# Substitutions in a helical minibinder against an actinomycete transcriptional regulator

The target, a transcriptional regulator from Actinomycetes or possibly one domain of it: MSSSSAARRDAELENGGLDACEALSEPLSRVMVLLGRRWAGVVLSTLLHGPAYFNELKRRIPAISDRVLNDRLIEFAELGLVTRTIVDQGRVRVQYALTDHGAALRPAITELTRWAEEHLSPDE

The starting binder, 63 residues long: SKETRVLIALDEAWTDFIQALLRRLREAVASGEATPEEVARIVRETLRAYVERVRRILREAAQ

Backbone model:
Amino acid sequence: MSSSSAARRDAELENGGLDACEALSEPLSRVMVLLGRRWAGVVLSTLLHGPAYFNELKRRIPAISDRVLNDRLIEFAELGLVTRTIVDQGRVRVQYALTDHGAALRPAITELTRWAEEHLSPDE
Amino acid sequence: SKETRVLIALDEAWTDFIQALLRRLREAVASGEATPEEVARIVRETLRAYVERVRRILREAAQ
């Protein structure tokens, strides 16, 4: 019985029961892991307002360290949500901007906010 | 500064929200209880707590 139960569970995992649920959530899970890291949400929110240079992001987030800001930007870039552009106007600087994929997160965030305002009644 | 403390509090509320949501969804999937109704309940409850926390942070900052 126990070996038969273990074999059945392994087959269910491979045939898409729990595996299908995990697969359906896997891209969302990766984005959520990043968004749950310190300062990630604030960096994303700042870039939703437009492209920014590294020092501009630092000024908007005074408590963030250079290393943490750089790590967040690299992680966003690895997921295809942020891109780097080299800008040369007398000085060479790196500008960060959301990709189309990154900017597509704005409607999702907006709908969550709207839903919360409509369905999570505060003490109005 | 006051603005910096507010930003830290908002970031903590956001990260706690996302981490709690991810944890609860993963647990529902692992237990085999990730029905659409259970997922909706988890999202609603976790989001409500987050919204209430954000409103409290902003209210206290306005004082």

Every structure and binding effect described here is computed, not measured.

The binder's first helix lies along a largely nonpolar target surface that includes M32, V33, W39 and V42, and hydrogen-bonds to the target backbone at L35, G36 and W39. Its second helix covers target L112, W115, A116 and L120. Each step alters the current lead, initially the starting binder. Substitutions are always in the binder, and target residues are marked as such.

## Step 1: D11Y, I18V

D11 hydrogen-bonds to the backbone of target W39, and I18 rests on target M32, L35 and G36. What these substitutions produce is far weaker predicted binding. No reliable complex emerges. Tyrosine probably cannot reproduce aspartate's hydrogen bond, while valine offers less surface for packing.

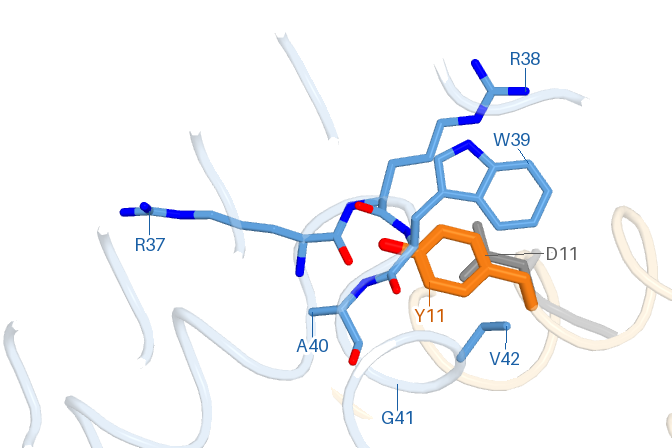
D11Y is overlaid on the earlier pose near target R38, W39 and V42, with the old side chain gray, the new one orange and target residues blue. Each close-up shows one of several predicted models, with close polar atoms joined by dashes; the description keeps to bonds found in a majority of the models.

## Step 2: W14F, R48N

W14 hydrogen-bonds to the backbone of target L35, and R48 touches target L120. As a result of the changes, much predicted affinity is lost. The binder's placement becomes uncertain. Phenylalanine lacks tryptophan's hydrogen-bond donor, though the shorter residue at 48 may also contribute.

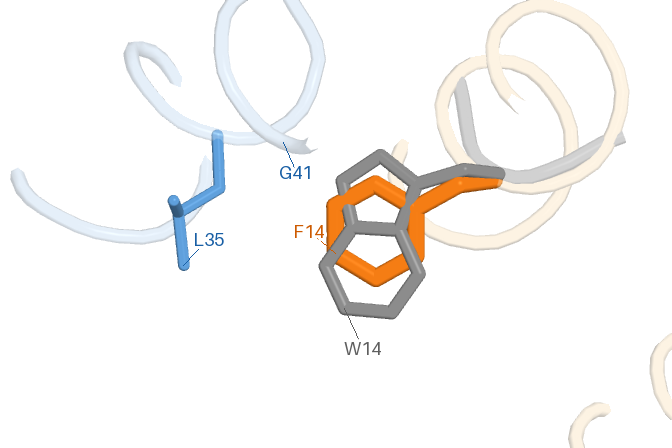
W14F is overlaid on the earlier pose beside target L35 and G41.

## Step 3: L7R, D11L, L22N

The binder is altered at D11, at L7, which contacts target W39, V42 and I61, and at L22, which contacts target S29, M32 and V33. Its modelled grip is greatly loosened, with no dependable pose. Plausibly, polarity is mismatched: two nonpolar contacts turn polar, and a hydrogen-bonding group turns nonpolar.

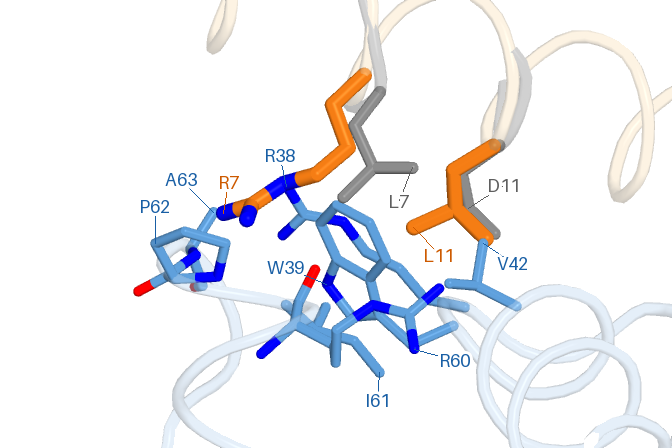
L7R and D11L are overlaid on the earlier pose near target W39, V42 and I61.

## Step 4: I18V, L21F, A30P

I18 and L21 both touch target M32, while A30 has no steady partner. Given these substitutions, the binder will likely bind far worse. Its new contacts are unresolved. The fit around target M32 may suffer, or proline may disturb the first helix.

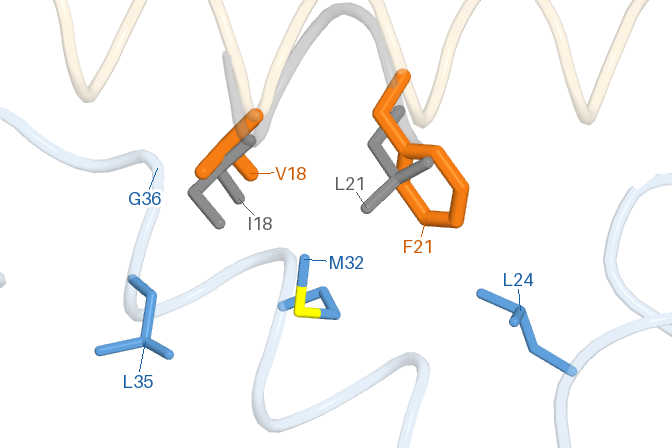
I18V and L21F appear with target L24, M32, L35 and G36.

## Step 5: T4E, V51A, R55E

T4 only grazes target P62 and A63, V51 target A116, and R55 target L120 and P122. What the changes produce is much weaker computed binding, without a trustworthy complex. Such light contacts do not explain so large a loss.

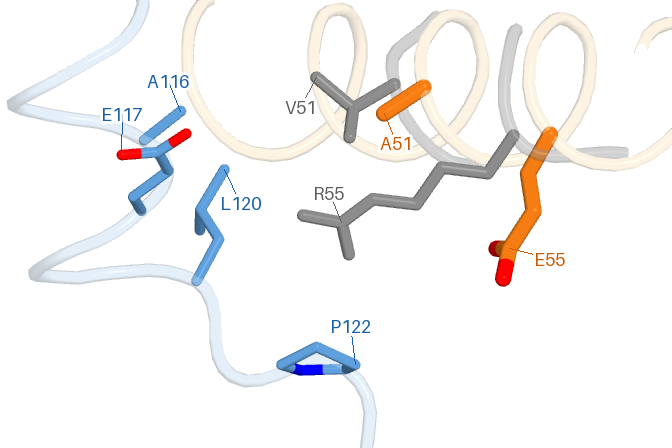
R55E and V51A appear with target A116, E117, L120 and P122.

## Step 6: L22R, L47G

L22 meets target S29, M32 and V33, and L47 covers target L112, W115, A116 and L120. As a result of replacing both, predicted affinity falls steeply. No clear binding mode remains. Each helix loses a leucine, probably weakening hydrophobic packing, and glycine may also destabilize the second helix.

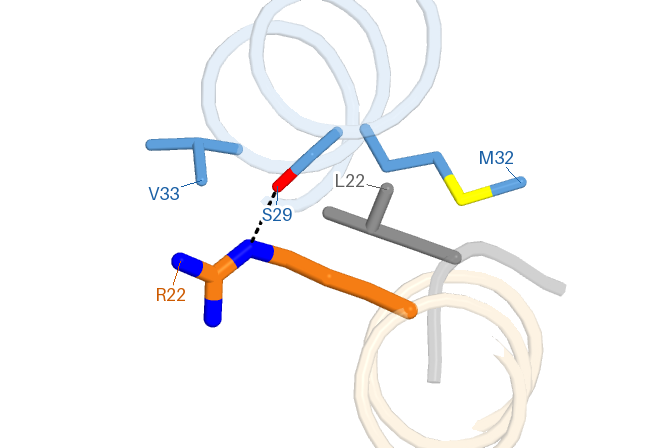
L22R appears with target S29, M32 and V33.

## Step 7: V6T, R44E, E52R

The binder is altered at R44, which lies against target W115 and L120, and at V6 and E52, which lack steady contacts. Its predicted grip is tightened, and this variant becomes the current lead.

E44 still touches target W115, T6 and R52 have no steady partners, and the unchanged R55 gains a hydrogen bond to the backbone of target S121. Redistributing charge may seat the second helix better, but no single substitution can take the credit.

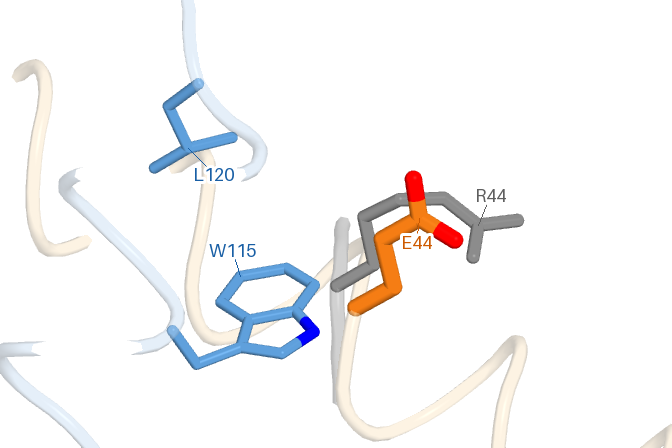
R44E appears with target W115 and L120.

## Step 8: I18Y, R48H

I18 sits against target M32, L35 and G36, and R48 against target L120. Given this pair, the binder will likely bind far worse than the current lead. It cannot be placed reliably. Tyrosine may be too bulky so near the target backbone, and histidine lacks arginine's reach.

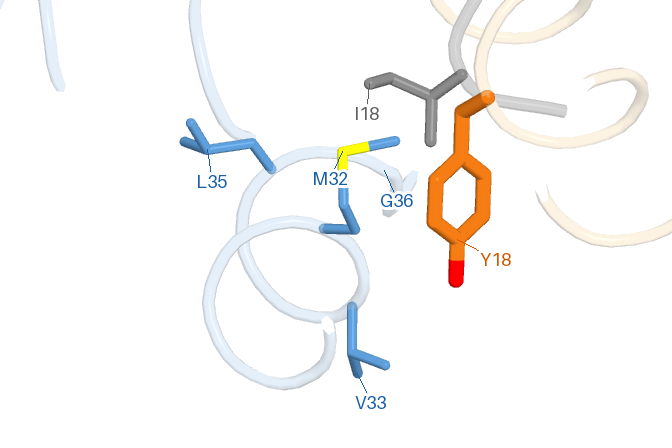
I18Y appears with target M32, V33, L35 and G36.

## Step 9: L7Y, I18V, R26P

L7 and I18 make nonpolar contacts around target W39 and M32 respectively, and R26 hydrogen-bonds to target S29. What the substitutions produce is far weaker predicted binding, with an uncertain pose. Proline cannot make that bond and may kink the helix. I18V again accompanies a loss, but always alongside other changes.

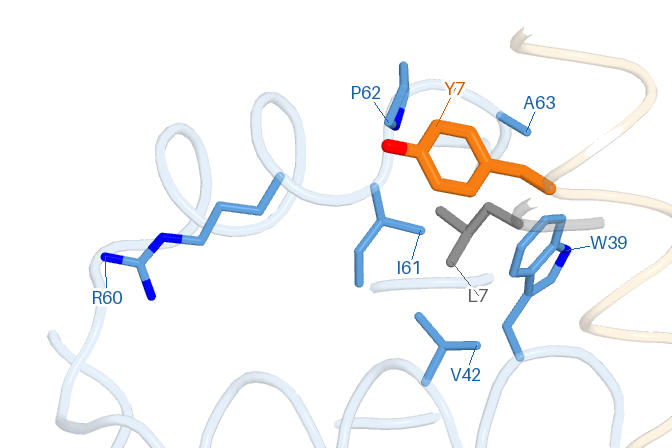
L7Y appears with target W39, V42 and I61.

## Step 10: D11N, L22R

D11 bonds to the backbone of target W39, and L22 covers target M32 and V33. With these replacements, computed affinity drops sharply. No credible complex results. Neutral asparagine may accept the hydrogen bond less strongly, and arginine probably suits the nonpolar patch poorly.

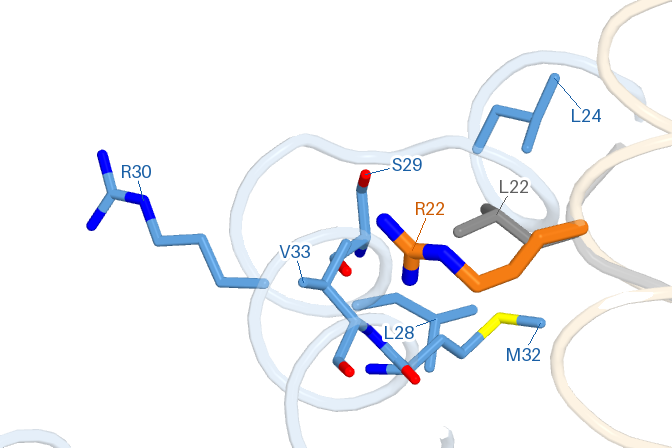
L22R is overlaid on the earlier pose near target S29, M32 and V33.

## Step 11: L22Y, E44F, R55A

The binder is altered where L22 meets target M32 and V33, E44 meets target W115, and R55 bonds to target S121. Its modelled grip is loosened.

Y22 keeps leucine's partners and adds target L24 and S29, and F44 stays on target W115. However, A55 has no steady contact, and R26 loses its bond to target S29. The lost hydrogen bonds may outweigh the added packing.

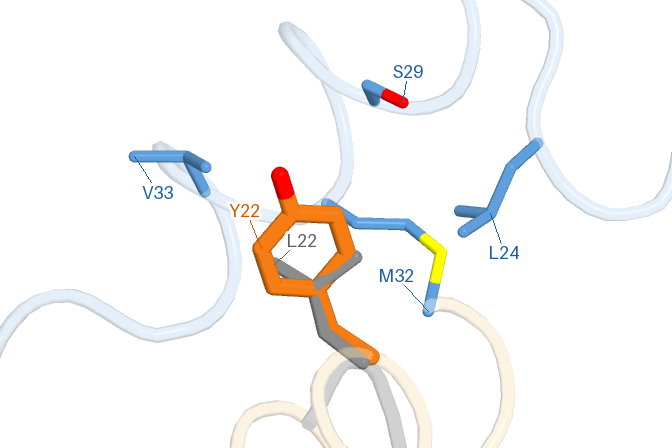
L22Y appears with target L24, S29, M32 and V33.

## Step 12: L21H, P36V, R48Q

L21, P36 and R48 touch target M32, G16 and L120 respectively. Given these changes, the binder will likely bind much worse.

The pose shifts. H21 stays on target M32, V36 brushes target A20, and Q48 has no steady partner. Contacts form elsewhere, including V51 with target W115, but L7 leaves target V42 and I61, and W14 leaves target G41. Unseating the first helix may account for the loss.

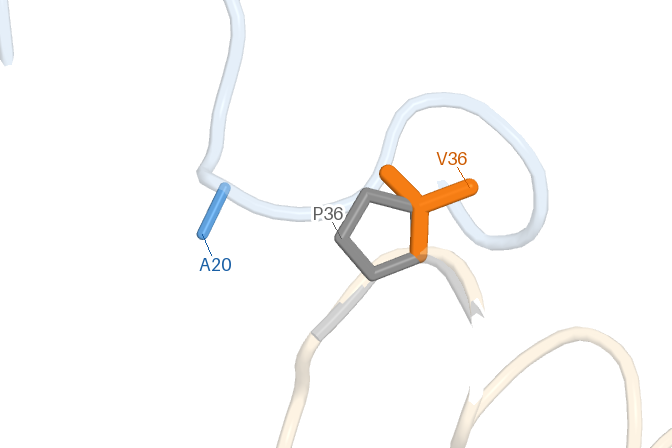
P36V appears near target A20, with the old binder overlaid on the new pose.

## Step 13: V43R, E44R, V51A

V43 has no steady contact, E44 touches target W115, and V51 now rests on target A116 and L120. What the substitutions produce is far weaker computed binding, with no well-defined complex. Alanine may leave a gap, and the added arginines may crowd positive charge onto the second helix.

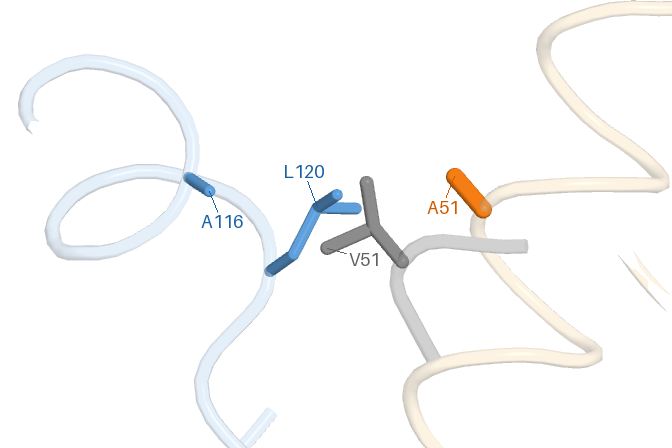
V51A appears with target A116 and L120.

## Step 14: P36R, A40E

P36 touches target G16, while A40 has no steady partner. As a result of the pair, predicted affinity is gained, and this variant becomes the current lead.

Neither new residue contacts the target steadily, so direct contacts do not explain the gain. Arginine and glutamate one turn apart could form a salt bridge that stabilizes the binder's own helix.

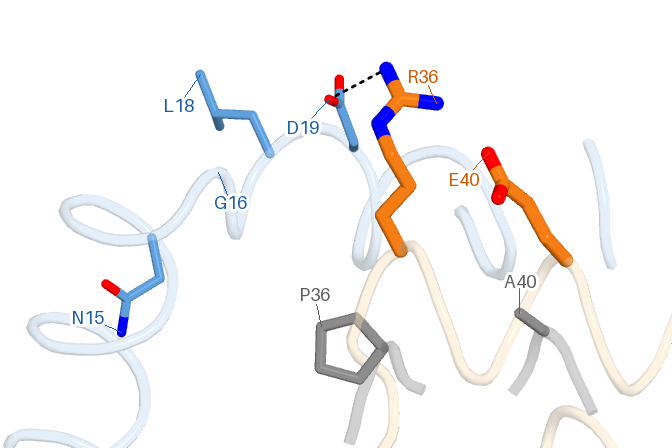
P36R and A40E appear with target N15, G16, L18 and D19.

## Step 15: R26N, R55H

The binder is altered at R26, which touches target L24 and bonds to target S29, and at R55, now bonded to the backbone of target S121 and E124. Its predicted grip is greatly loosened. N26 only skims target L24, and H55 target P122. Both seem too short for arginine's hydrogen bonds.

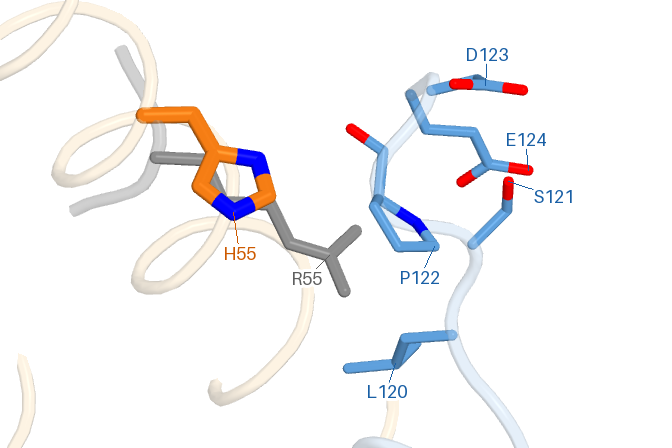
R55H appears with target S121, P122 and E124.

## Step 16: T15Y, R48K

T15 lies against target G36, while R48 contacts target W115 and L120 and forms a salt bridge with target E124. Given these substitutions, the binder will likely bind far worse. Its position is unresolved. Tyrosine may crowd the target backbone, and lysine keeps arginine's charge but not its flat guanidinium group.

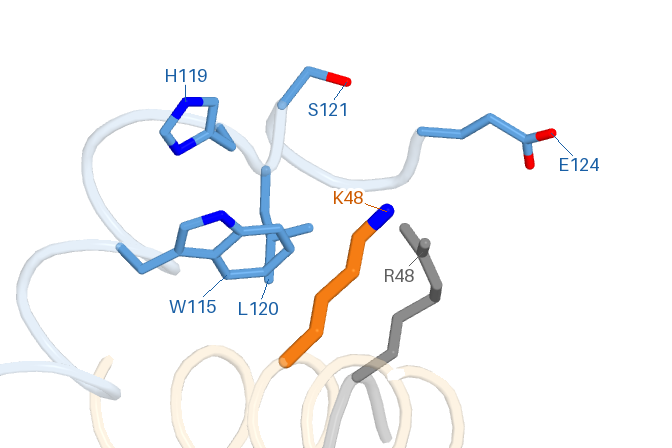
R48K appears with target W115, L120 and E124.

## Step 17: T15G, V29I, R48A

T15 touches target G36, V29 grazes target L24, and R48 pairs with target E124. What these changes produce is much weaker predicted binding, without a reliable pose. Alanine cannot form the salt bridge, and glycine may loosen the first helix.

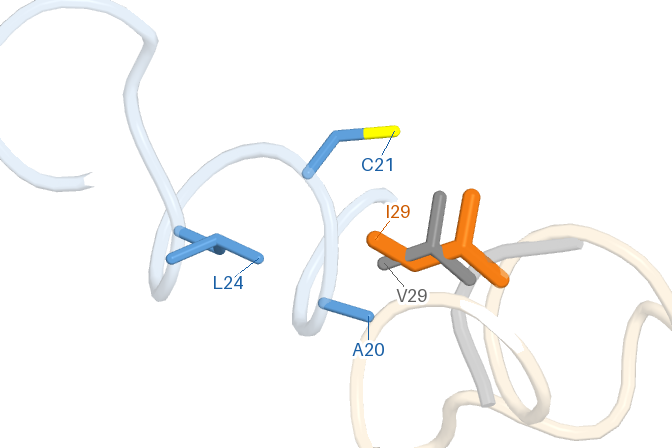
V29I appears with target A20, C21 and L24.

## Step 18: L7R, I8V, D11I

L7, I8 and D11 all contact target W39, with D11 also bonding to its backbone. As a result of replacing them, much computed affinity is lost. No convincing complex forms. Adding charge at a nonpolar contact while removing a hydrogen-bond acceptor is a plausible cause.

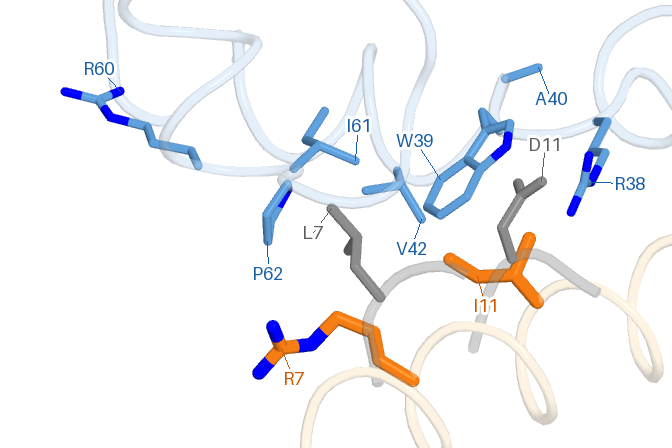
D11I and L7R are overlaid on neighbouring target residues, including W39, V42 and I61.

## The final design and what the target wants

The best design is the lead from step 14, which carries V6T, P36R, A40E, R44E and E52R. It is predicted to bind far better than the starting binder, and its interface is modelled with confidence.

Its sequence: SKETRTLIALDEAWTDFIQALLRRLREAVASGEATREEVERIVEETLRAYVRRVRRILREAAQ

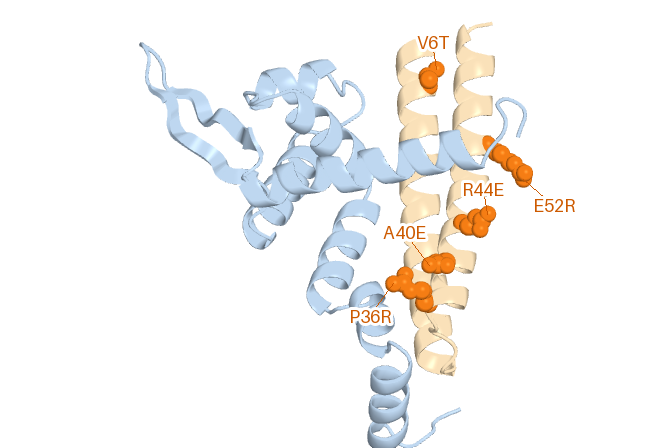
The final complex shows the target in pale blue and the binder in pale orange, with side chains that differ from the start as orange spheres.

On the binder's first helix, the predictions favor aliphatic side chains: L7 and I8 around target W39, and I18, L21 and L22 around target M32. They also favor a compact T15 and hydrogen-bonding side chains, with D11 and W14 engaging the target backbone and R26 reaching target S29. Q19 bonds to the backbone of target G36 but is never varied.

On the second helix, they favor nonpolar L47 and V51 over target L112, W115, A116 and L120, and long arginines near the target's C-terminus. R48 and R52 form salt bridges with target E124, while R55 bonds to the target backbone.

The predictions disfavor variants that put charge on the nonpolar patches, add aromatic bulk at 7, 15, 18 or 22, shorten R26, R48 or R55, or introduce glycine or proline into a helix. Because substitutions come in groups, each preference is an inference. The predicted gains come from changes, mostly of charge, at or beyond the edge of the interface, with its central residues left intact.